Antibody substitutions against a PH domain-containing protein from Eubacteriales

Target sequence: MTKRERDNWIVNIENTAAVIESQLGAAVVEAVFRRYGAHGTGDLRSSDLPDIFSELYAIEADLN

Starting antibody Fv: VH: EVQLQQSGPELVKPGASVKMSCKASGYTFPYSLVNWVKQSHGKSLEWIGRINIDNGVTFYNQKFKGKATLTVDKSSRTAHMELRSLTSADSALYFCVRSLKKKGVSRRYWGQGTTVTVSS VL: DILLTQSPAILSVSPGERVSFSCRASQSVDKLLHWYQQRTNGSPRLVIKYASILNSGIPSRFSGSGSGTDFTLSINSVESEDIADYYCQQIYDLPSTFGGGTKLEIK

Structure prediction before any mutation:
Amino acid sequence: MTKRERDNWIVNIENTAAVIESQLGAAVVEAVFRRYGAHGTGDLRSSDLPDIFSELYAIEADLN
Amino acid sequence: EVQLQQSGPELVKPGASVKMSCKASGYTFPYSLVNWVKQSHGKSLEWIGRINIDNGVTFYNQKFKGKATLTVDKSSRTAHMELRSLTSADSALYFCVRSLKKKGVSRRYWGQGTTVTVSS
Amino acid sequence: DILLTQSPAILSVSPGERVSFSCRASQSVDKLLHWYQQRTNGSPRLVIKYASILNSGIPSRFSGSGSGTDFTLSINSVESEDIADYYCQQIYDLPSTFGGGTKLEIK
Repeated sequence: MTKRERDNWIVNIENTAAVIESQLGAAVVEAVFRRYGAHGTGDLRSSDLPDIFSELYAIEADLN
Repeated sequence: EVQLQQSGPELVKPGASVKMSCKASGYTFPYSLVNWVKQSHGKSLEWIGRINIDNGVTFYNQKFKGKATLTVDKSSRTAHMELRSLTSADSALYFCVRSLKKKGVSRRYWGQGTTVTVSS
Repeated sequence: DILLTQSPAILSVSPGERVSFSCRASQSVDKLLHWYQQRTNGSPRLVIKYASILNSGIPSRFSGSGSGTDFTLSINSVESEDIADYYCQQIYDLPSTFGGGTKLEIK
């Protein structure tokens, strides 16, 4: 994964997480990150980015 | 209309394998994760695992590792689950579960279920 | 694995009564708990998401409350169409797990 690709995934993850956090609270987002051994976007493995985004995006879908 | 369609019922002998399918239609946007759930006779619900239909990455409930295999057919975007070495304990109703969006509205859909009956 | 304990196994009430379903988790699941309704021969239907959010298309007589380990689904005036099995599901940790269910009967 290129740095540009990684940065694009991180932006999308952060945007989606912010929406979830505003509606359900930070603990929900933290629980999702913990499943990938992470405390924030900075310590996510590049190989996990599409899957964590999919999980966060599915939560956002539930909020609509 | 949005649909999450599963393959038909299976009557099989002990020791056999079965492969079932889950296909979504009628959506404008399909979320990537497909979950599979077993409902045993009498009520019990168990999460089997999930697959990311875009990249094939899987997470399994440890209880179902070696029993269930989740795959995706990329050309049709159909999710599949194979159950191997079937016993009477595998007789159950199996659901796929997925979020789908149409015209800005997202909902969680459960398929109609695939019944697996293992008999000698 | 996070154990979800639903009680009682059967609730038997008269039409128009309020009913409450209990789900208790073996450890905190924050608000990451869903409630499902399953009618005879039907697929599960999401009723309450994230402990307290009413799912689109579900009647307003349904509500959910709780956070952490203790969760309640309530129907404030039971109707005959509410006869079903009700399940809680946690999505906090993998594997995701379900409660054993509570059957709602109408007298």

Binder residues are labelled VH or VL and numbered sequentially along each chain; residues without a chain label are the target's. The site is helical. At the start, VH lies against S54, E55, Y57 and A61, VL against L24, V28, A31, R34, R35 and I59, and both reach Y36 or D62. Every structure here is a model, and every verdict on binding is a prediction drawn from it, not a measurement. Each trial is compared with the working design, the best one so far.

1. Does VH S99R tend to improve or spoil predicted binding? It tends to improve it, and becomes the working design. The CDR-H3 serine only grazes D62, whereas arginine forms a salt bridge with it and packs on A61. A long, positive side chain probably suits this spot because it can cross the small alanine to reach the acid. Nearby, VH S106 loses its packing on A61.

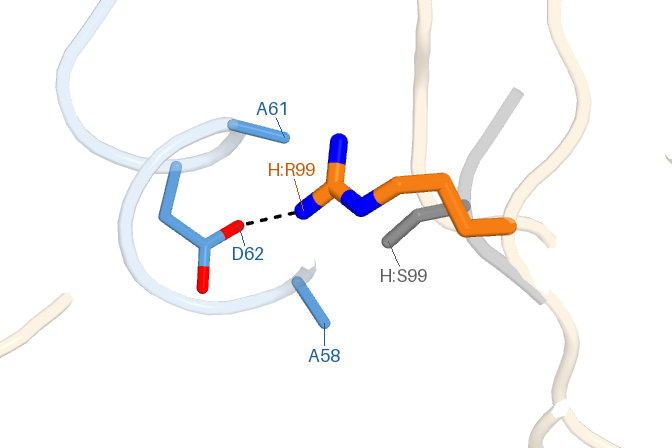
VH S99R beside A58, A61 and D62, with the old side chain gray, the new one orange and target residues blue, as in all the close-ups. In every panel, a dashed line is a polar contact in that particular model; the text counts only contacts that most of the models share.

2. Should VL Y92W be expected to leave binding intact, or change it? Change it, for the better, so it is carried forward. In CDR-L3, tyrosine packs on R34 and makes backbone hydrogen bonds to R34 and R35. Tryptophan keeps the bond to R35 but rests on A27 and A31 instead. Alanines leave a shallow, nonpolar patch on a helix, which the broader ring plausibly covers better.

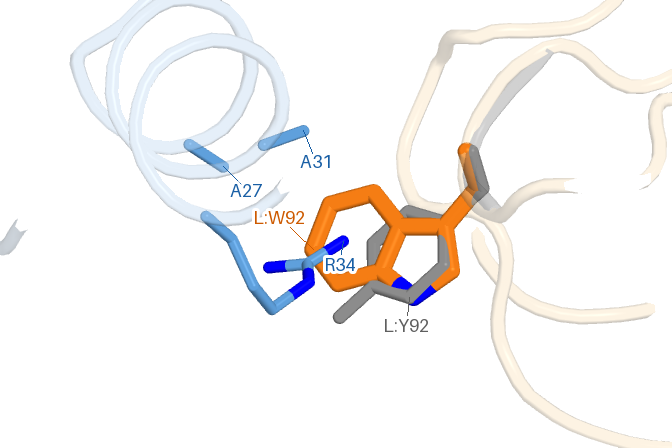
VL Y92W with A27, A31 and R34.

3. True or false: VH F29Y changes predicted binding very little. True, and the working design stays as it is. This CDR-H1 phenylalanine lies against W9 in the current model, while tyrosine lies against Y57, which VH P30 stops packing on. One aromatic pairing replaces another, with no apparent benefit from the hydroxyl.

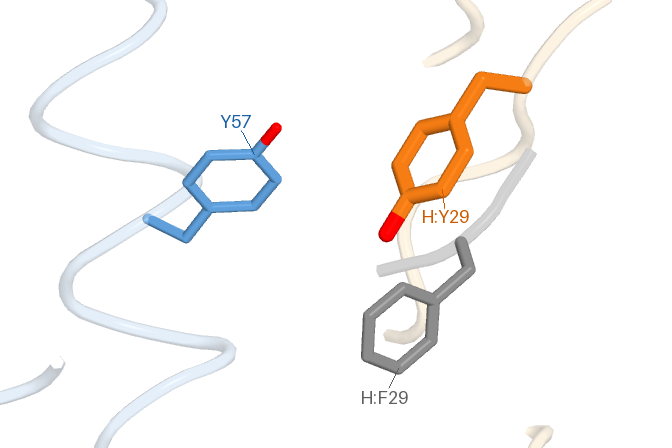
VH F29Y near Y57, with the old binder laid onto the new pose.

4. How would VH S32G change the modelled interaction? It would weaken it greatly, so serine stays. This CDR-H1 serine hardly meets S54, and glycine actually gains a backbone hydrogen bond to it, while VH F29 replaces VH P30 against Y57. The contacts do not explain the loss. Glycine may make the loop too flexible to hold its shape.

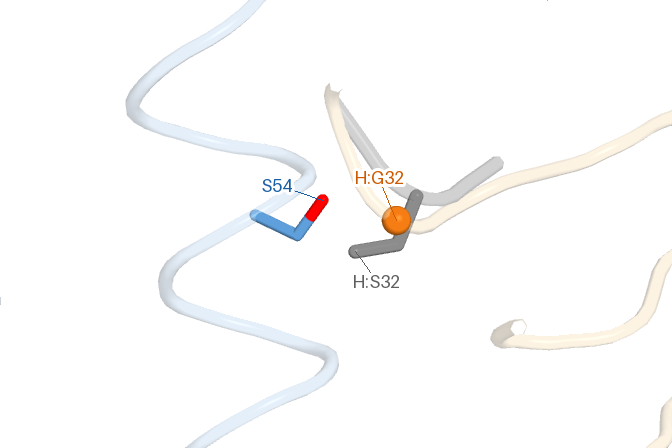
VH S32G next to S54.

5. Should the VH S106V variant be expected to bind worse than the working design? Yes, far worse, and it is dropped. The CDR-H3 serine just brushes A61. With valine, the model cannot place the binder reliably, so the new contacts are unknown. A branched, nonpolar side chain might disturb the loop, but that is a guess.

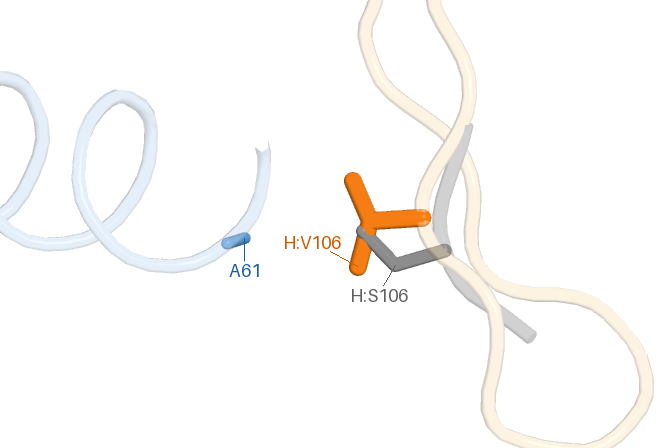
VH S106V and A61.

6. Will VL D30S + VL K31L let the binder engage the target more strongly? No, less strongly by prediction, and neither is kept. In CDR-L1, VL D30 grazes A27 and its replacement grazes V28. Leucine packs on L24, which VL K31 hardly reaches. That added nonpolar contact does not account for the decline, and with two charges removed at once, neither substitution can be singled out.

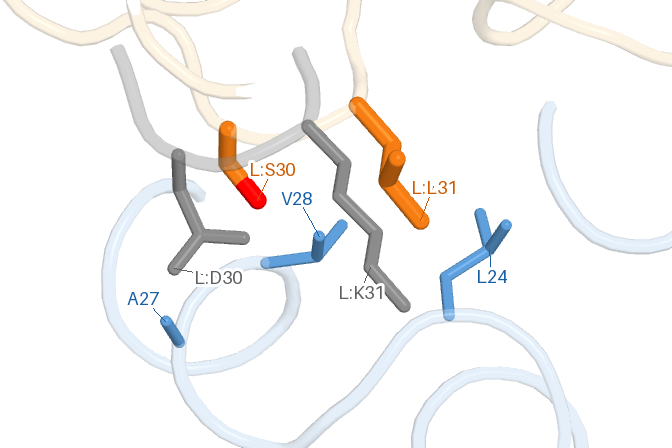
VL D30S + VL K31L with L24, A27 and V28.

7. Is VH L33F predicted to improve or spoil binding? It seems to do neither, so it is not adopted here. Leucine and phenylalanine both pack on S54 and E55 from CDR-H1. Around them, VH Y31 moves from Y57 to W9 and gains a backbone hydrogen bond to S54, while VH F59 loses Y36. The ring appears to fit, with the gains and losses perhaps cancelling.

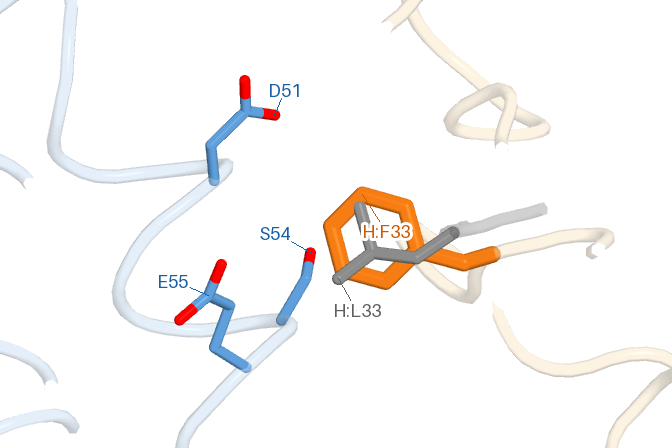
VH L33F against D51, S54 and E55.

8. Would VH S106V + VL I53L leave predicted binding intact, or change it? Change it, much for the worse, and both are discarded. Valine now packs on A61, but VH R99 no longer does, and VH F59 loses Y36. In CDR-L2, VL I53 skims L24 and L63, and leucine skims only L63. Valine alone fares badly in trial 5, making it the likelier cause, possibly by crowding the arginine.

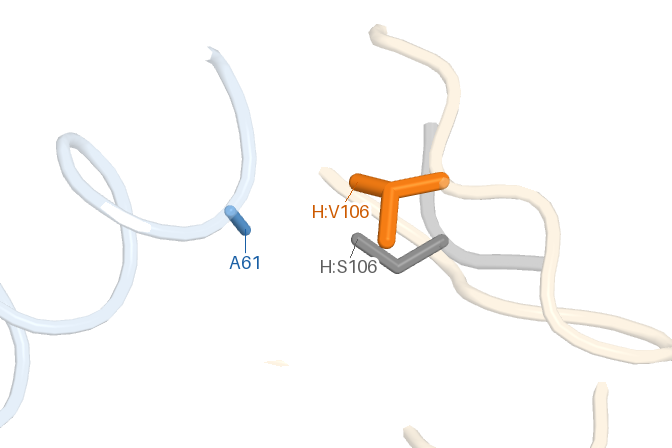
VH S106V beside A61.

9. True or false: VH D54Y makes little difference to predicted binding. False; binding improves, and this becomes the working design. The CDR-H2 aspartate has no lasting contact with the target, whereas tyrosine packs on W9 and P50. VH Y31 also shifts from Y57 to W9 and F53, though VL I91 loses a backbone hydrogen bond to R35. Tryptophan and proline are good partners for an aromatic ring, so the gain probably comes from covering this patch.

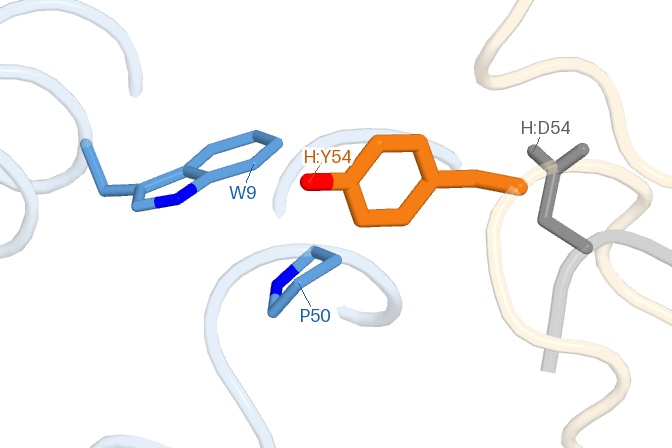
VH D54Y with W9 and P50.

10. What would VH F29L do to the modelled interaction? It would weaken it, so phenylalanine remains. Both side chains pack on Y57, leaving no lost contact to blame. Since tyrosine is tolerated in trial 3 and leucine is not, a flat ring may fit better against Y57 or give CDR-H1 better support.

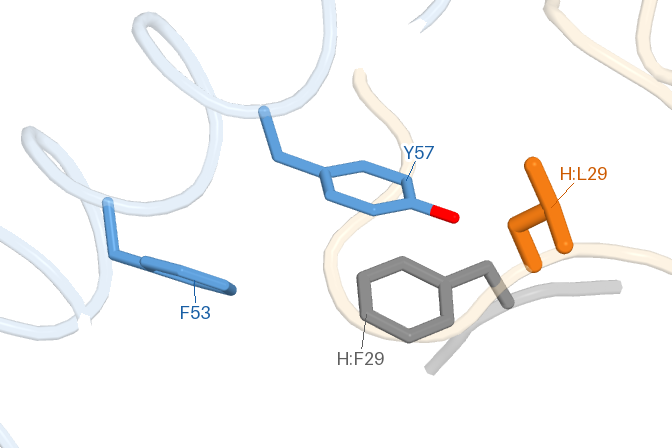
VH F29L near F53 and Y57.

11. Is the VL D30I variant expected to bind worse than the working design? Yes, far worse, and it is set aside. Aspartate sits at the fringe of the site, lightly touching L24, A27 and V28. Those neighbours might seem to invite isoleucine, yet the variant has no trustworthy modelled position, so its contacts offer no explanation. Aspartate may matter to CDR-L1 itself, which would also fit trial 6.

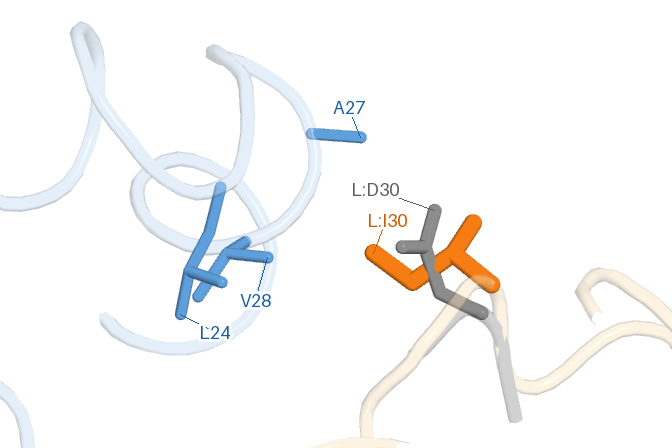
VL D30I with L24, A27 and V28.

12. Will VL Y50N strengthen the predicted hold on the target? No, it weakens it sharply, and tyrosine is retained. From CDR-L2, the tyrosine packs on L24, I59, D62 and L63 and hydrogen bonds to D62. Asparagine scarcely reaches any of them, and new contacts from VL D30 and VL W92 to V28 evidently do not compensate. It is probably too short and polar to fill this largely hydrophobic space.

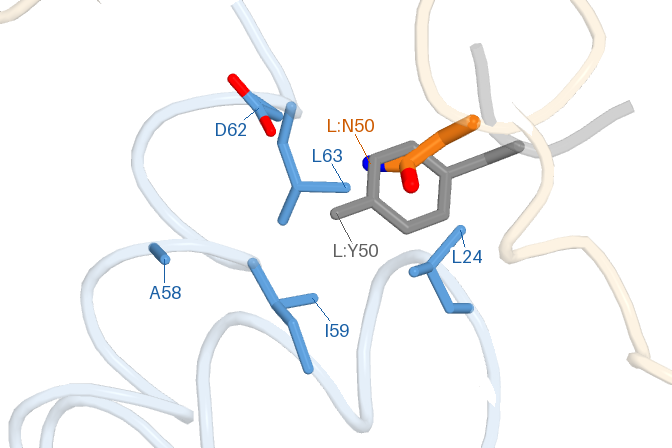
VL Y50N among L24, A58, I59, D62 and L63.

13. Does VH L33F + VH V57H tend to improve or spoil modelled binding? It tends to improve it, and both join the working design. Phenylalanine keeps leucine's packing on S54 and E55 and adds D51. In CDR-H2, valine only brushes D51, while histidine packs on it and forms a hydrogen bond, a natural pairing with a carboxylate. VH R99 also gains A58. VH L33F alone changes little in trial 7, but that is on an earlier design and histidine is never tried alone, so the credit belongs to the pair.

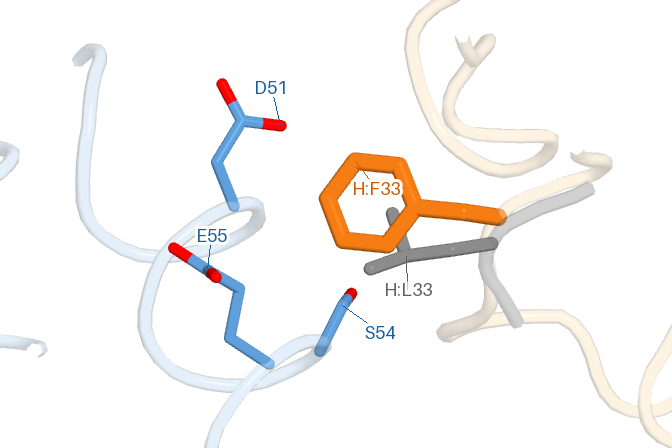
VH L33F alongside D51, S54 and E55.

14. Should VL Y50R be expected to preserve binding, or change it? Change it, greatly for the worse, so it is rejected. Arginine packs on L24, D62 and L63 and hydrogen bonds to the backbone of D62 and L63. However, it loses tyrosine's packing on I59 and forms no salt bridge with D62, and VL K49 trades its bond to the D62 backbone for one to N64. Together with trial 12, this suggests that neither polarity nor length replaces a ring lying on L24 and I59.

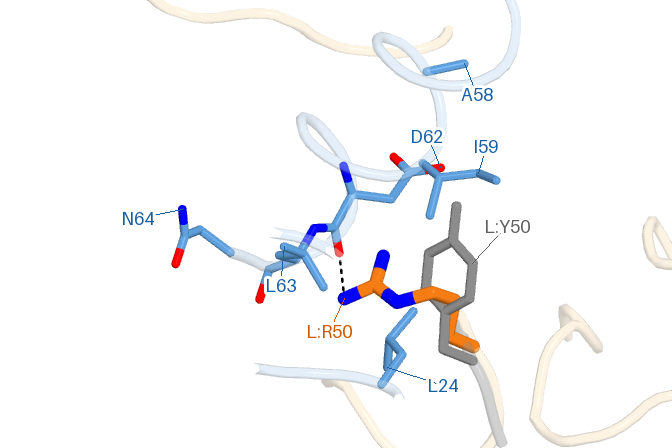
VL Y50R among L24, A58, I59, D62, L63 and N64.

15. True or false: VH R99K leaves predicted binding nearly unchanged. False; binding deteriorates, and arginine stays. Lysine retains the salt bridge with D62 and the packing on A58, but loses the packing on A61 and the hydrogen bond to the A58 backbone. Charge seems to be only part of the job, since arginine's broad, flat tip can donate hydrogen bonds in several directions.

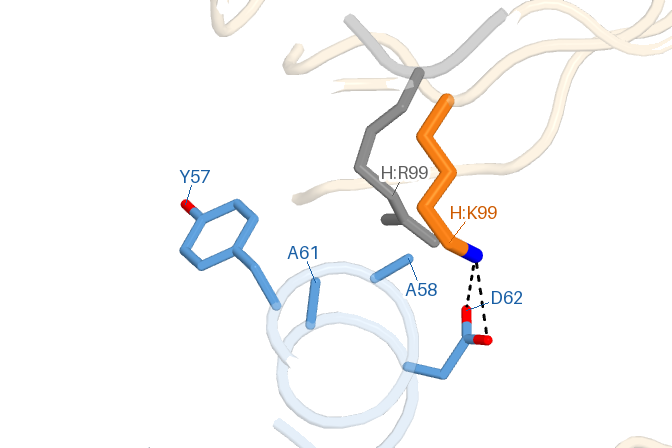
VH R99K with Y57, A58, A61 and D62.

16. How would VH H57K + VL K31M affect the predicted interaction? The pair would weaken it, and is not kept. Lysine swaps histidine's packing and hydrogen bond on D51 for salt bridges with D48 and D51 and a bond to the S47 backbone, while VH N55 loses its bond to D51. Methionine packs on L24, which VL K31 only grazes. Exposed salt bridges may be worth less than the compact network they replace, but VL K31 is also removed, as in trial 6, so the cause is unresolved.

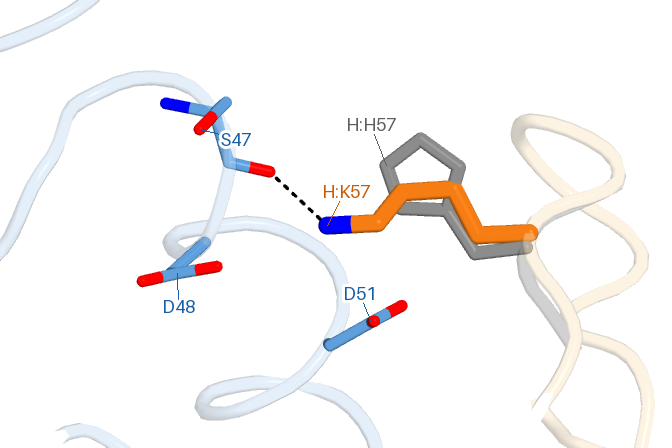
VH H57K near S47, D48 and D51.

17. Should the VH Y31N variant be expected to bind worse than the working design? No, about the same, and the working design stands. Asparagine keeps this CDR-H1 position packed on W9 and F53 and adds a backbone hydrogen bond to S54. That bond may offset the smaller side chain, so a ring seems optional here.

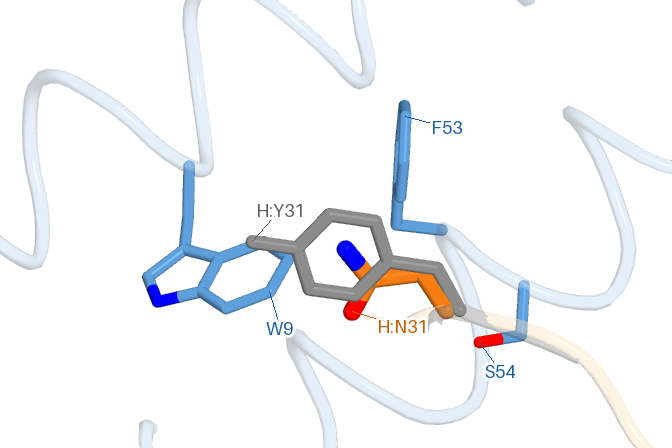
VH Y31N with W9, F53 and S54.

The best design is the one from trial 13, carrying VH L33F + VH D54Y + VH V57H + VH S99R + VL Y92W. It is predicted to bind far better than the start, with a confidently modelled interface.

Final sequences: VH: EVQLQQSGPELVKPGASVKMSCKASGYTFPYSFVNWVKQSHGKSLEWIGRINIYNGHTFYNQKFKGKATLTVDKSSRTAHMELRSLTSADSALYFCVRRLKKKGVSRRYWGQGTTVTVSS VL: DILLTQSPAILSVSPGERVSFSCRASQSVDKLLHWYQQRTNGSPRLVIKYASILNSGIPSRFSGSGSGTDFTLSINSVESEDIADYYCQQIWDLPSTFGGGTKLEIK

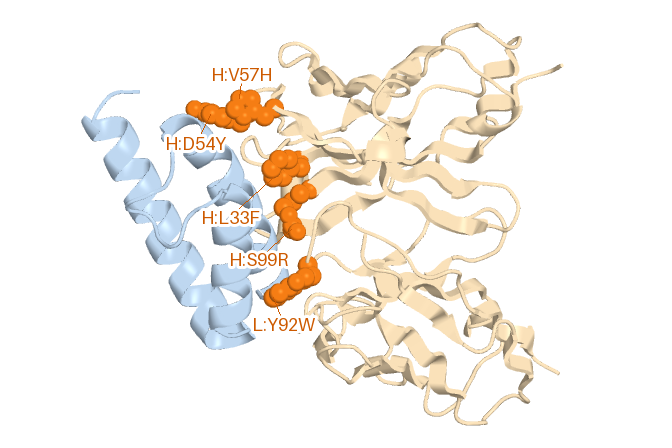
The whole final complex, with the target pale blue, the binder pale orange and the side chains that differ from the start as orange spheres.

For this target, the predictions favor aromatic rings on the nonpolar patches: tyrosine at VL 50 on L24 and I59, tryptophan at VL 92 on A27 and A31, tyrosine at VH 54 on W9 and P50, and phenylalanine or tyrosine at VH 29 by Y57. At D62 they favor arginine at VH 99 over serine or lysine, accompanied in the model by VH R108, VL K49 and VL Y50. Around D51 they favor VH H57 paired with VH F33, beside hydrogen bonds from VH N52 and VH N55. VH R50 supplies a salt bridge to E55, though it is never varied, and VH 31 accepts tyrosine or asparagine.

The predictions argue against glycine at VH 32, valine at VH 106, isoleucine at VL 30, leucine at VH 29, and asparagine or arginine at VL 50. Both pairs that make VL 31 nonpolar also fare worse. A residue that hardly touches the target is not necessarily free to change, and an added contact does not by itself mean better predicted binding.